Engineer: The target is MJ0978, an uncharacterized protein from Methanocaldococcus jannaschii: MGEIILNIRELNLKGEVYRVVNGYAKVKFEEFGVAENMIKYKFISPWIALNEKNYLEYKELDEDGKKELLEKILVGNILSMSKYLDYTVEEKLKAGLLEYEDFVVKYKGNKFIGFWGEFLVNFNIPNYLGIGRKVSKGFGSVIRVEE

The starting design is an 80-residue minibinder: MSFEEQAVKELKERLKKRGIDANKMVLIVSTIKTPEGKEYKMLNVFLESKDVGFVVAPITELDDLGEAIEEILDEYEELQ

The predicted pose of the binder on its target:
């Protein structure tokens, strides 16, 4: 049984938000899928981008190589989530990491690399939806950043 | 009863049974609609005072709701 814990650095609740005592919070997102323009997001829980296959590659790369690898993984993670929701993306996605940092994440006595940061992608992602690994445990949740 | 109303009811009942102060929790229920028209529900329970939240993967049926809430509350109690 896994532990579902989100470390949220900043919570920006938009739409109708209710405390449990006062009822329910409802945030309706009608937008999901390829977008015409790049949209800015930030992670509100650690992004678990790496697996045992690319972990060593990541550590050996310079800063430019790390960024390029993570951008490829980010696109793959979005495509995987889209497939999970039974939607096949027919178009090429473009992603760009902006400000980001890695750090050690401790979960159930194990350590792995997690990521915080902001990114751009031409895809509509509903707020709080998780991308990457361990999303069922609350990792990789994003929110849209309004300009 | 809507999914959102059932989620609030289930959460409140289980919080009361466990003796947990519900005033420190924020429930968010999101609806995801794909371009092909399929709908999913996603629950998020946040602890405002600790900047910690719990996210449940998107689901389509009410029968997963109770299990999801129990898992969230188990994790909450482990935090304590």
């Amino acid at each position: 049984m896994g532990e579902i814990i989100l470390n949220i650095r900043e919570l920006n609740l938009k739409g109708e938000v209710y405390r449990v005592v006062n009822g329910y919070a409802k945030v309706k997102f009608e937008e999901f899928g390829v977008a015409e323009n790049m949209i800015k997001y930030k992670f509100i829980s650690p992004w678990i981008a790496l697996n045992e296959k690319n972990y060593l590659e990541y550590k050996e790369l310079d800063e430019d190589g790390k960024k390029e690898l993570l951008e490829k993984i980010l696109v793959g993670n979005i495509l995987s989530m889209s497939k999970y929701l039974d939607y096949t993306v027919e178009e090429k996605l473009k992603a760009g990491l902006l400000e980001y940092e890695d750090f050690v994440v401790k979960y159930k006595g194990n350590k792995f690399i997690g990521f915080w940061g902001e990114f751009l992608v031409n895809f509509n992602i509903p707020n709080y939806l998780g991308i990457g690994r361990k999303v069922s445990k609350g990792f990789g949740s994003v929110i849209r950043v309004e300009e | 009863m809507s999914f959102e109303e059932q989620a609030v009811k289930e959460l409140k009942e289980r919080l009361k049974k466990r003796g947990i102060d519900a005033n420190k929790m924020v429930l968010i229920v999101s609806t995801i609609k794909t371009p092909e028209g399929k709908e999913y529900k996603m629950l998020n329970v946040f602890l405002e005072s600790k900047d910690v939240g719990f996210v449940v993967a998107p689901i389509t049926e009410l029968d997963d709701l109770g299990e999801a809430i129990e898992e969230i509350l188990d994790e909450y109690e482990e935090l304590q």

How does it sit?

Analyst: Its first strand pairs with the target's backbone at Ala25 and Val27, while its first helix covers the target's Val20 to Tyr24 stretch. Its sheet and a loop reach target Phe32, Leu85, Tyr87 and Tyr128, and its second helix forms salt bridges with target lysines. These structures, and every effect on binding, come from computation rather than experiment.

Engineer: What does Val26Ser + Thr31Val do in the binder's first strand?

Analyst: It is predicted to bind far better and becomes the template. Val31 replaces a hydroxyl with a methyl and rests against target Phe29, while its backbone pairing moves from target Val27 to Lys28 and Glu30. Ser26 meets target Val17, where valine only grazed the surface. A nonpolar group plausibly suits the aromatic ring, though neither substitution is isolated.

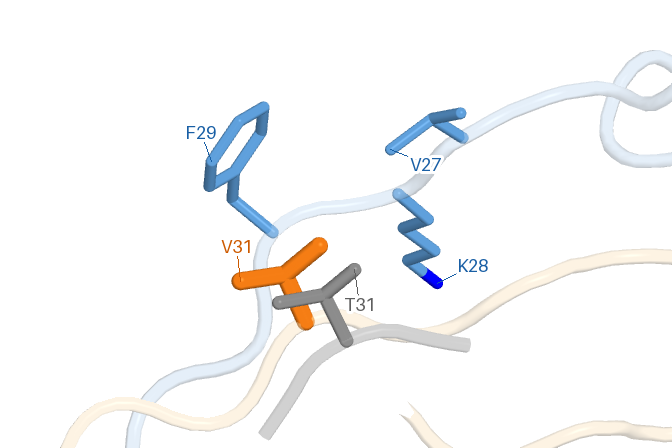
Thr31Val near target Val27, Lys28 and Phe29, with the old side chain gray, the new one orange and target residues blue. In every panel, a dashed line is a polar contact in that particular model; a bond that most other predictions lack is treated as absent in the text.

Engineer: And Val31Thr + Val52Ile?

Analyst: This design is predicted to bind worse. Thr31 keeps the backbone pairing but loses target Phe29, which supports the value of that nonpolar contact. Binder loop position 52 hardly reaches the target with either side chain.

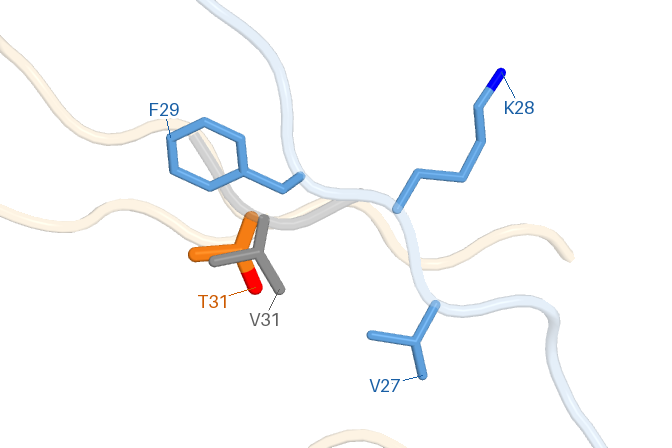
Val31Thr beside target Val27, Lys28 and Phe29.

Engineer: How about Ser26Ile + Val29Leu, both in the first strand?

Analyst: Predicted binding is far worse. Ile26 trades target Val17 for Leu11 and Val20, and Leu29 keeps its backbone bonds while touching target Val27. However, the binder moves, and its first helix loses some contacts. The added bulk may not fit the template's arrangement.

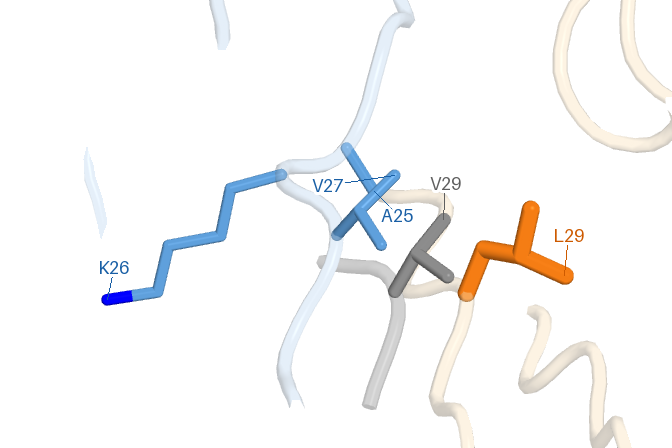
Val29Leu with target Ala25, Lys26 and Val27.

Engineer: What follows from Asn23Ile + Ile28Tyr?

Analyst: The pair is predicted to bind far worse. On the first strand, Ile28 lay against target Val17, Lys26 and Lys28. Tyrosine keeps the last, reaches target Tyr128 and hydrogen-bonds to target Glu30, while loop residue Ile23 finds target Val20. The binder is displaced, though, and its Val8 leaves target Tyr24 and Ala25.

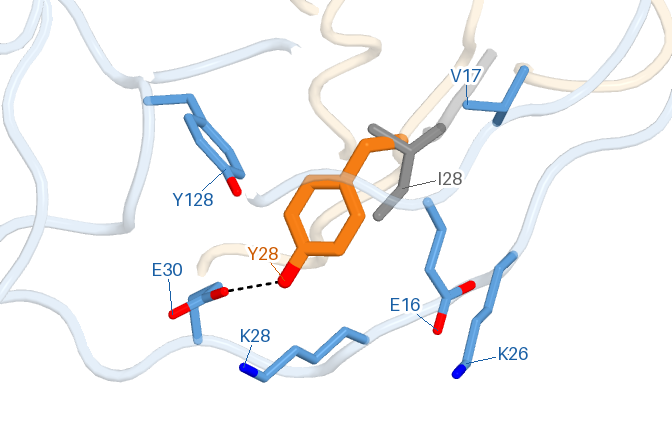
Ile28Tyr among target Val17, Lys26, Lys28, Glu30 and Tyr128.

Engineer: What about Met25Tyr + Val31Asn?

Analyst: It is predicted to bind worse. Tyr25 pairs with the backbone of target Tyr24 instead of Val20, and the binder repositions, costing Val8 its contacts. Asn31 still touches target Phe29 and adds a hydrogen bond to the backbone of target Lys28, so reaching that ring is apparently not sufficient.

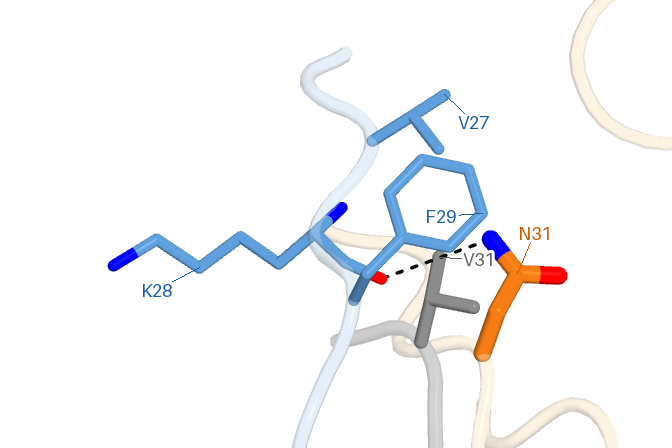
Val31Asn next to target Val27, Lys28 and Phe29.

Engineer: And Leu11Phe + Leu27Met, in the first helix and strand?

Analyst: Binding is predicted to be worse. Leu11 sat against target Val20, which the phenylalanine only brushes, and neighboring binder Lys12 loses it too. Met27 keeps its earlier contacts and picks up that valine, seemingly without compensating.

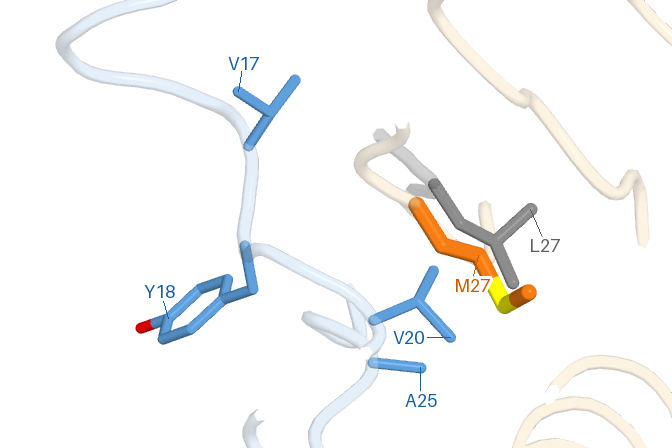
Leu27Met with target Tyr18, Val20 and Ala25.

Engineer: How does Pro35Gln + Lys38Arg fare?

Analyst: It is predicted to bind far worse, with no reliable placement on the target. In the template, Pro35 lies against target Phe32 and Tyr87, and Lys38 on the second strand forms a salt bridge with target Asp86. Proline may both shape its loop and suit those aromatic rings, but the substitutions cannot be separated.

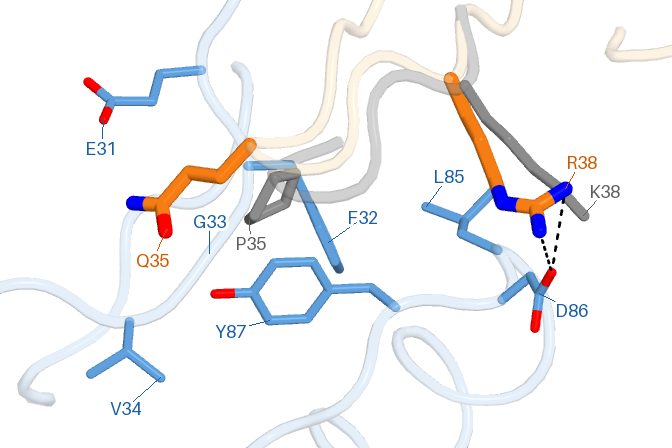
Pro35Gln + Lys38Arg near target Phe32, Asp86 and Tyr87.

Engineer: What does Ile28Thr + Pro35Tyr give?

Analyst: Far worse predicted binding, and the complex is too uncertain to read new contacts. Threonine offers less nonpolar surface to target Val17 and the nearby lysine stems, while tyrosine gives up proline's rigidity beside target Phe32 and Tyr87. Either could matter.

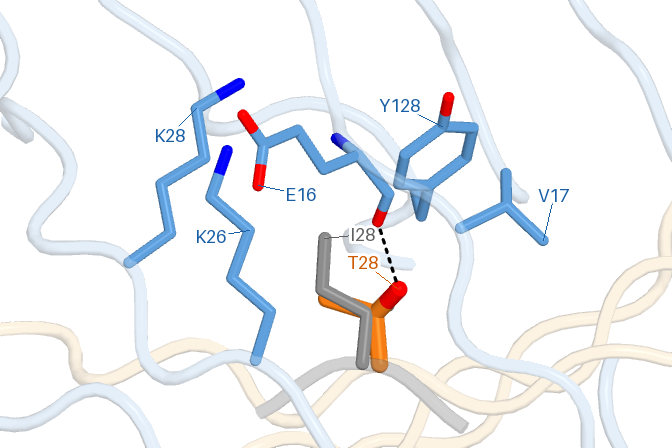
Ile28Thr with target Val17, Lys26 and Lys28.

Engineer: And Glu4Ile + Val31Phe?

Analyst: This one is predicted to bind worse. In the first helix, Ile4 keeps target Val27 and adds Tyr18. Phe31 retains its backbone bonds and target Phe29, also reaching target Val27. Yet the binder settles differently and its Val8 loses its contacts, so the added nonpolar surface may disturb the fit elsewhere.

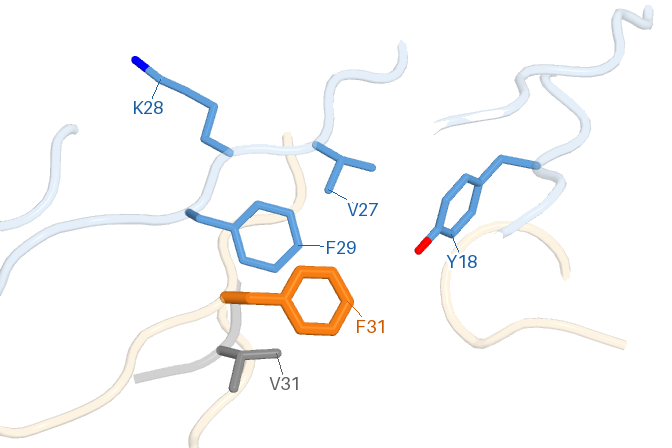
Val31Phe among target Tyr18, Val27, Lys28 and Phe29.

Engineer: What happens with Val31Lys + Asp51Asn?

Analyst: The design is predicted to bind worse. Lys31 loses target Phe29 and the backbone bond to target Lys28, and the binder shifts. Loop residue Asn51 gains a hydrogen bond to target Ser141, where aspartate made little contact. A long, charged side chain probably suits position 31 poorly.

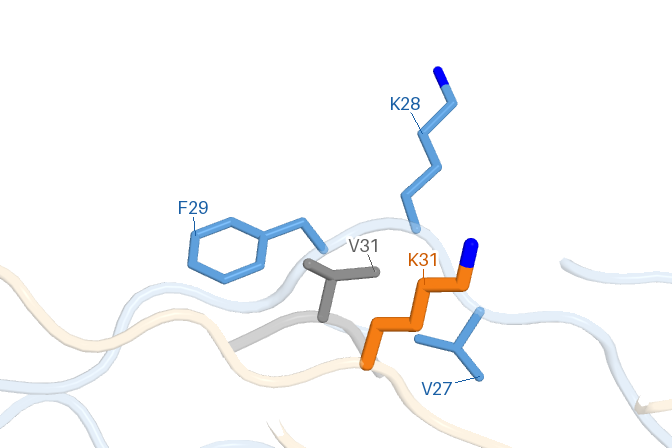
Val31Lys beside target Val27, Lys28 and Phe29.

Engineer: How about Ile32Lys + Pro35Tyr?

Analyst: It is predicted to bind far worse, and no dependable complex emerges. Ile32 on the first strand touched target Phe32 and Pro126, a nonpolar patch unlikely to welcome a charge. The binder's Pro35 is also gone, a feature shared with the earlier designs that could not be placed.

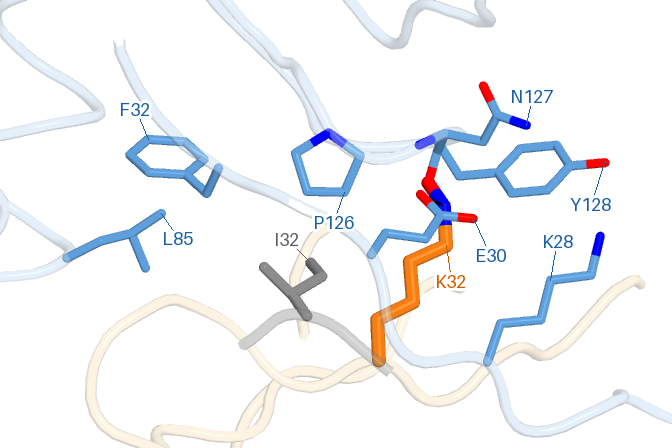
Ile32Lys near target Phe32, Pro126 and Tyr128.

Engineer: What about Val55Leu + Pro58Lys, in the third strand?

Analyst: This is predicted to bind better and becomes the template. Val55 touched target Tyr128, and the longer leucine also reaches target Ile8 and Ile44. Lys58 gives up proline's contacts with target Leu85 and Leu129 and finds no lasting partner, but binder Ile59 takes over target Leu85. Fuller nonpolar packing may explain the gain.

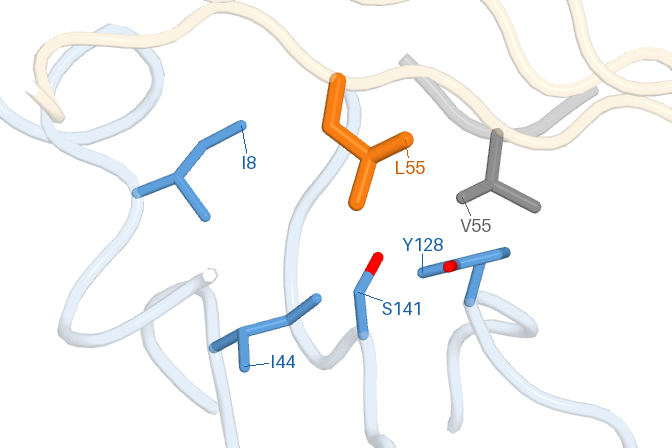
Val55Leu with target Ile8, Ile44 and Tyr128, the old binder laid onto the new pose.

Engineer: And Val8Thr + Ile28Gln?

Analyst: Predicted binding is about the same, so the template stays. Thr8 remains against target Gly23 and Tyr24 and hydrogen-bonds to the backbone of target Ala25. Gln28 keeps target Lys28 but exchanges its other packing for a bond to the backbone of target Glu16. The polar gains may offset the lost packing.

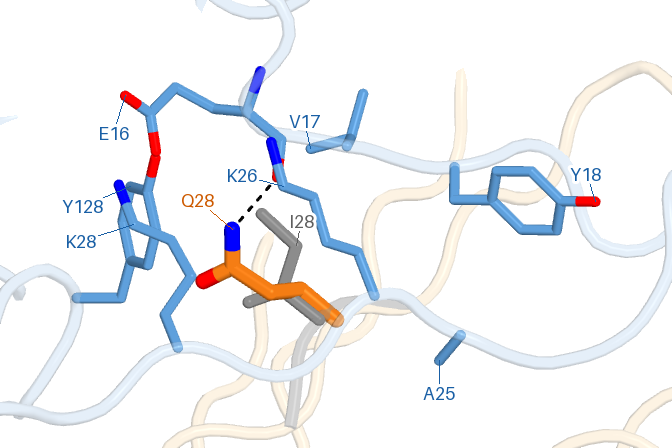
Ile28Gln among target Glu16, Tyr18, Lys26, Lys28 and Tyr128.

Engineer: What does Val31Asp + Leu55Asn do?

Analyst: It is predicted to bind far worse. Asp31 forms a salt bridge with target Lys26, but its backbone pairing slips to target Val27 and Phe29 as the binder moves. Asn55 keeps target Ile44 and bonds to Ser141 while losing Ile8 and Tyr128. Here, new polar links do not appear to replace the nonpolar fit.

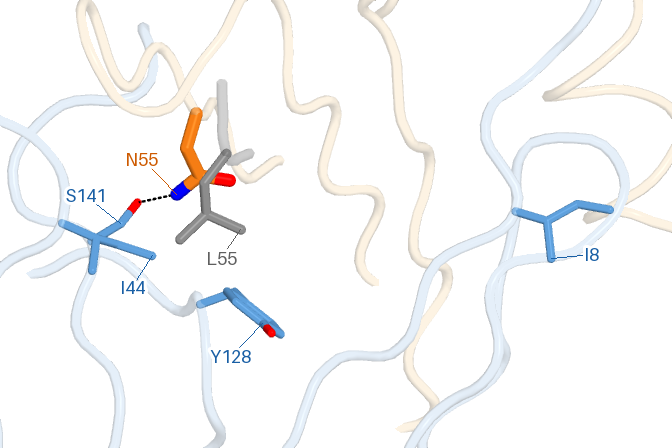
Leu55Asn with target Ile8, Ile44, Tyr128 and Ser141.

Engineer: How does Met25Ala + Ala57Ser compare?

Analyst: It is predicted to bind better and is carried forward as the template. Ala25 preserves the backbone bond to target Val20, suggesting that methionine's long side chain is dispensable. On the third strand, Ala57 rested against target Tyr128, whereas serine's hydroxyl bonds to that residue's backbone. Either change could contribute.

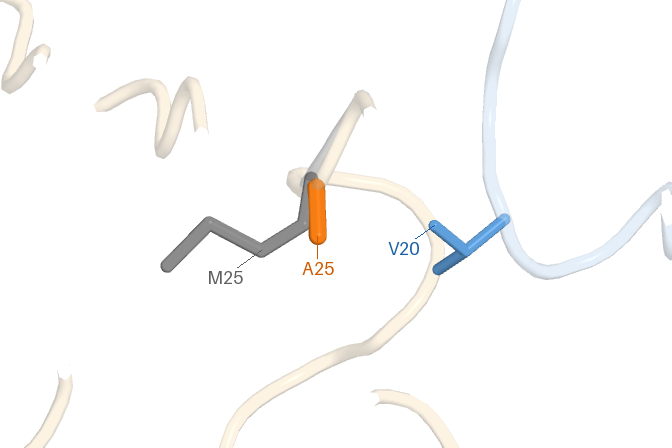
Met25Ala beside target Val20.

Engineer: And Ser30Thr + Glu78Met?

Analyst: That design is predicted to bind worse. Thr30 contacts target Glu30, which serine only skimmed. In the second helix, Met78 still touches target Lys108 but cannot form glutamate's salt bridge. Binder Leu27 also loses its backbone bond to target Tyr18, and these losses may outweigh the added packing.

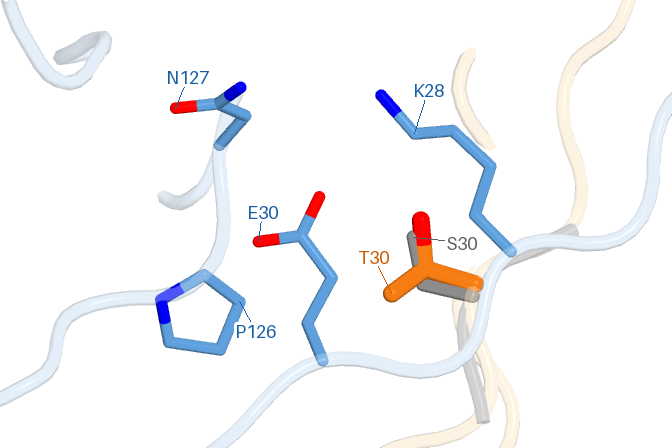
Ser30Thr near target Lys28, Glu30, Pro126 and Asn127.

Engineer: Which design is best overall?

Analyst: The one carrying Val26Ser + Thr31Val, Val55Leu + Pro58Lys and Met25Ala + Ala57Ser, predicted to bind far better than the start, with a confidently modelled interface: MSFEEQAVKELKERLKKRGIDANKASLIVSVIKTPEGKEYKMLNVFLESKDVGFLVSKITELDDLGEAIEEILDEYEELQ

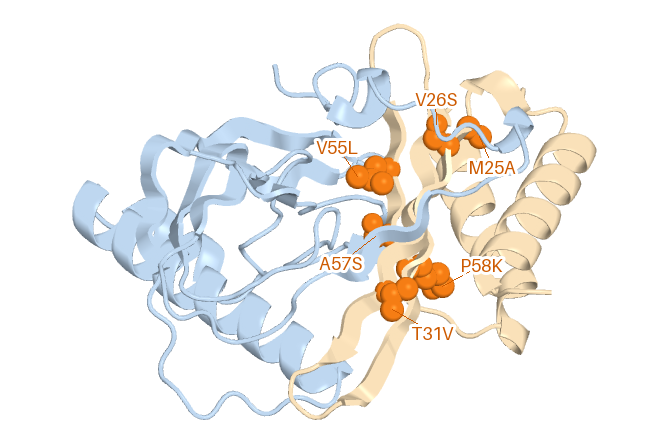
The final complex, with the target pale blue, the binder pale orange and side chains that differ from the start as orange spheres.

Engineer: What does this target want from a binder?

Analyst: The predictions favor a first strand whose backbone pairs with target Tyr18, Val20, Lys26, Lys28 and Glu30, with small residues at binder positions 25 and 26 and a compact, nonpolar valine at 31 against target Phe29. They favor Ile32 and Pro35 around target Phe32, and Val8 and Leu11 seating the first helix, though threonine at 8 is tolerated alongside Gln28. Near target Tyr128, they prefer leucine at binder position 55 and a small hydrogen-bond donor at 57, while acidic Glu78 suits target Lys108.

Because substitutions came in pairs, these individual preferences are inferences. The predictions disfavor polar, charged or bulky residues at 31, added bulk along the first strand, replacing Pro35, and new contacts gained by disturbing the strand pairing or the first helix.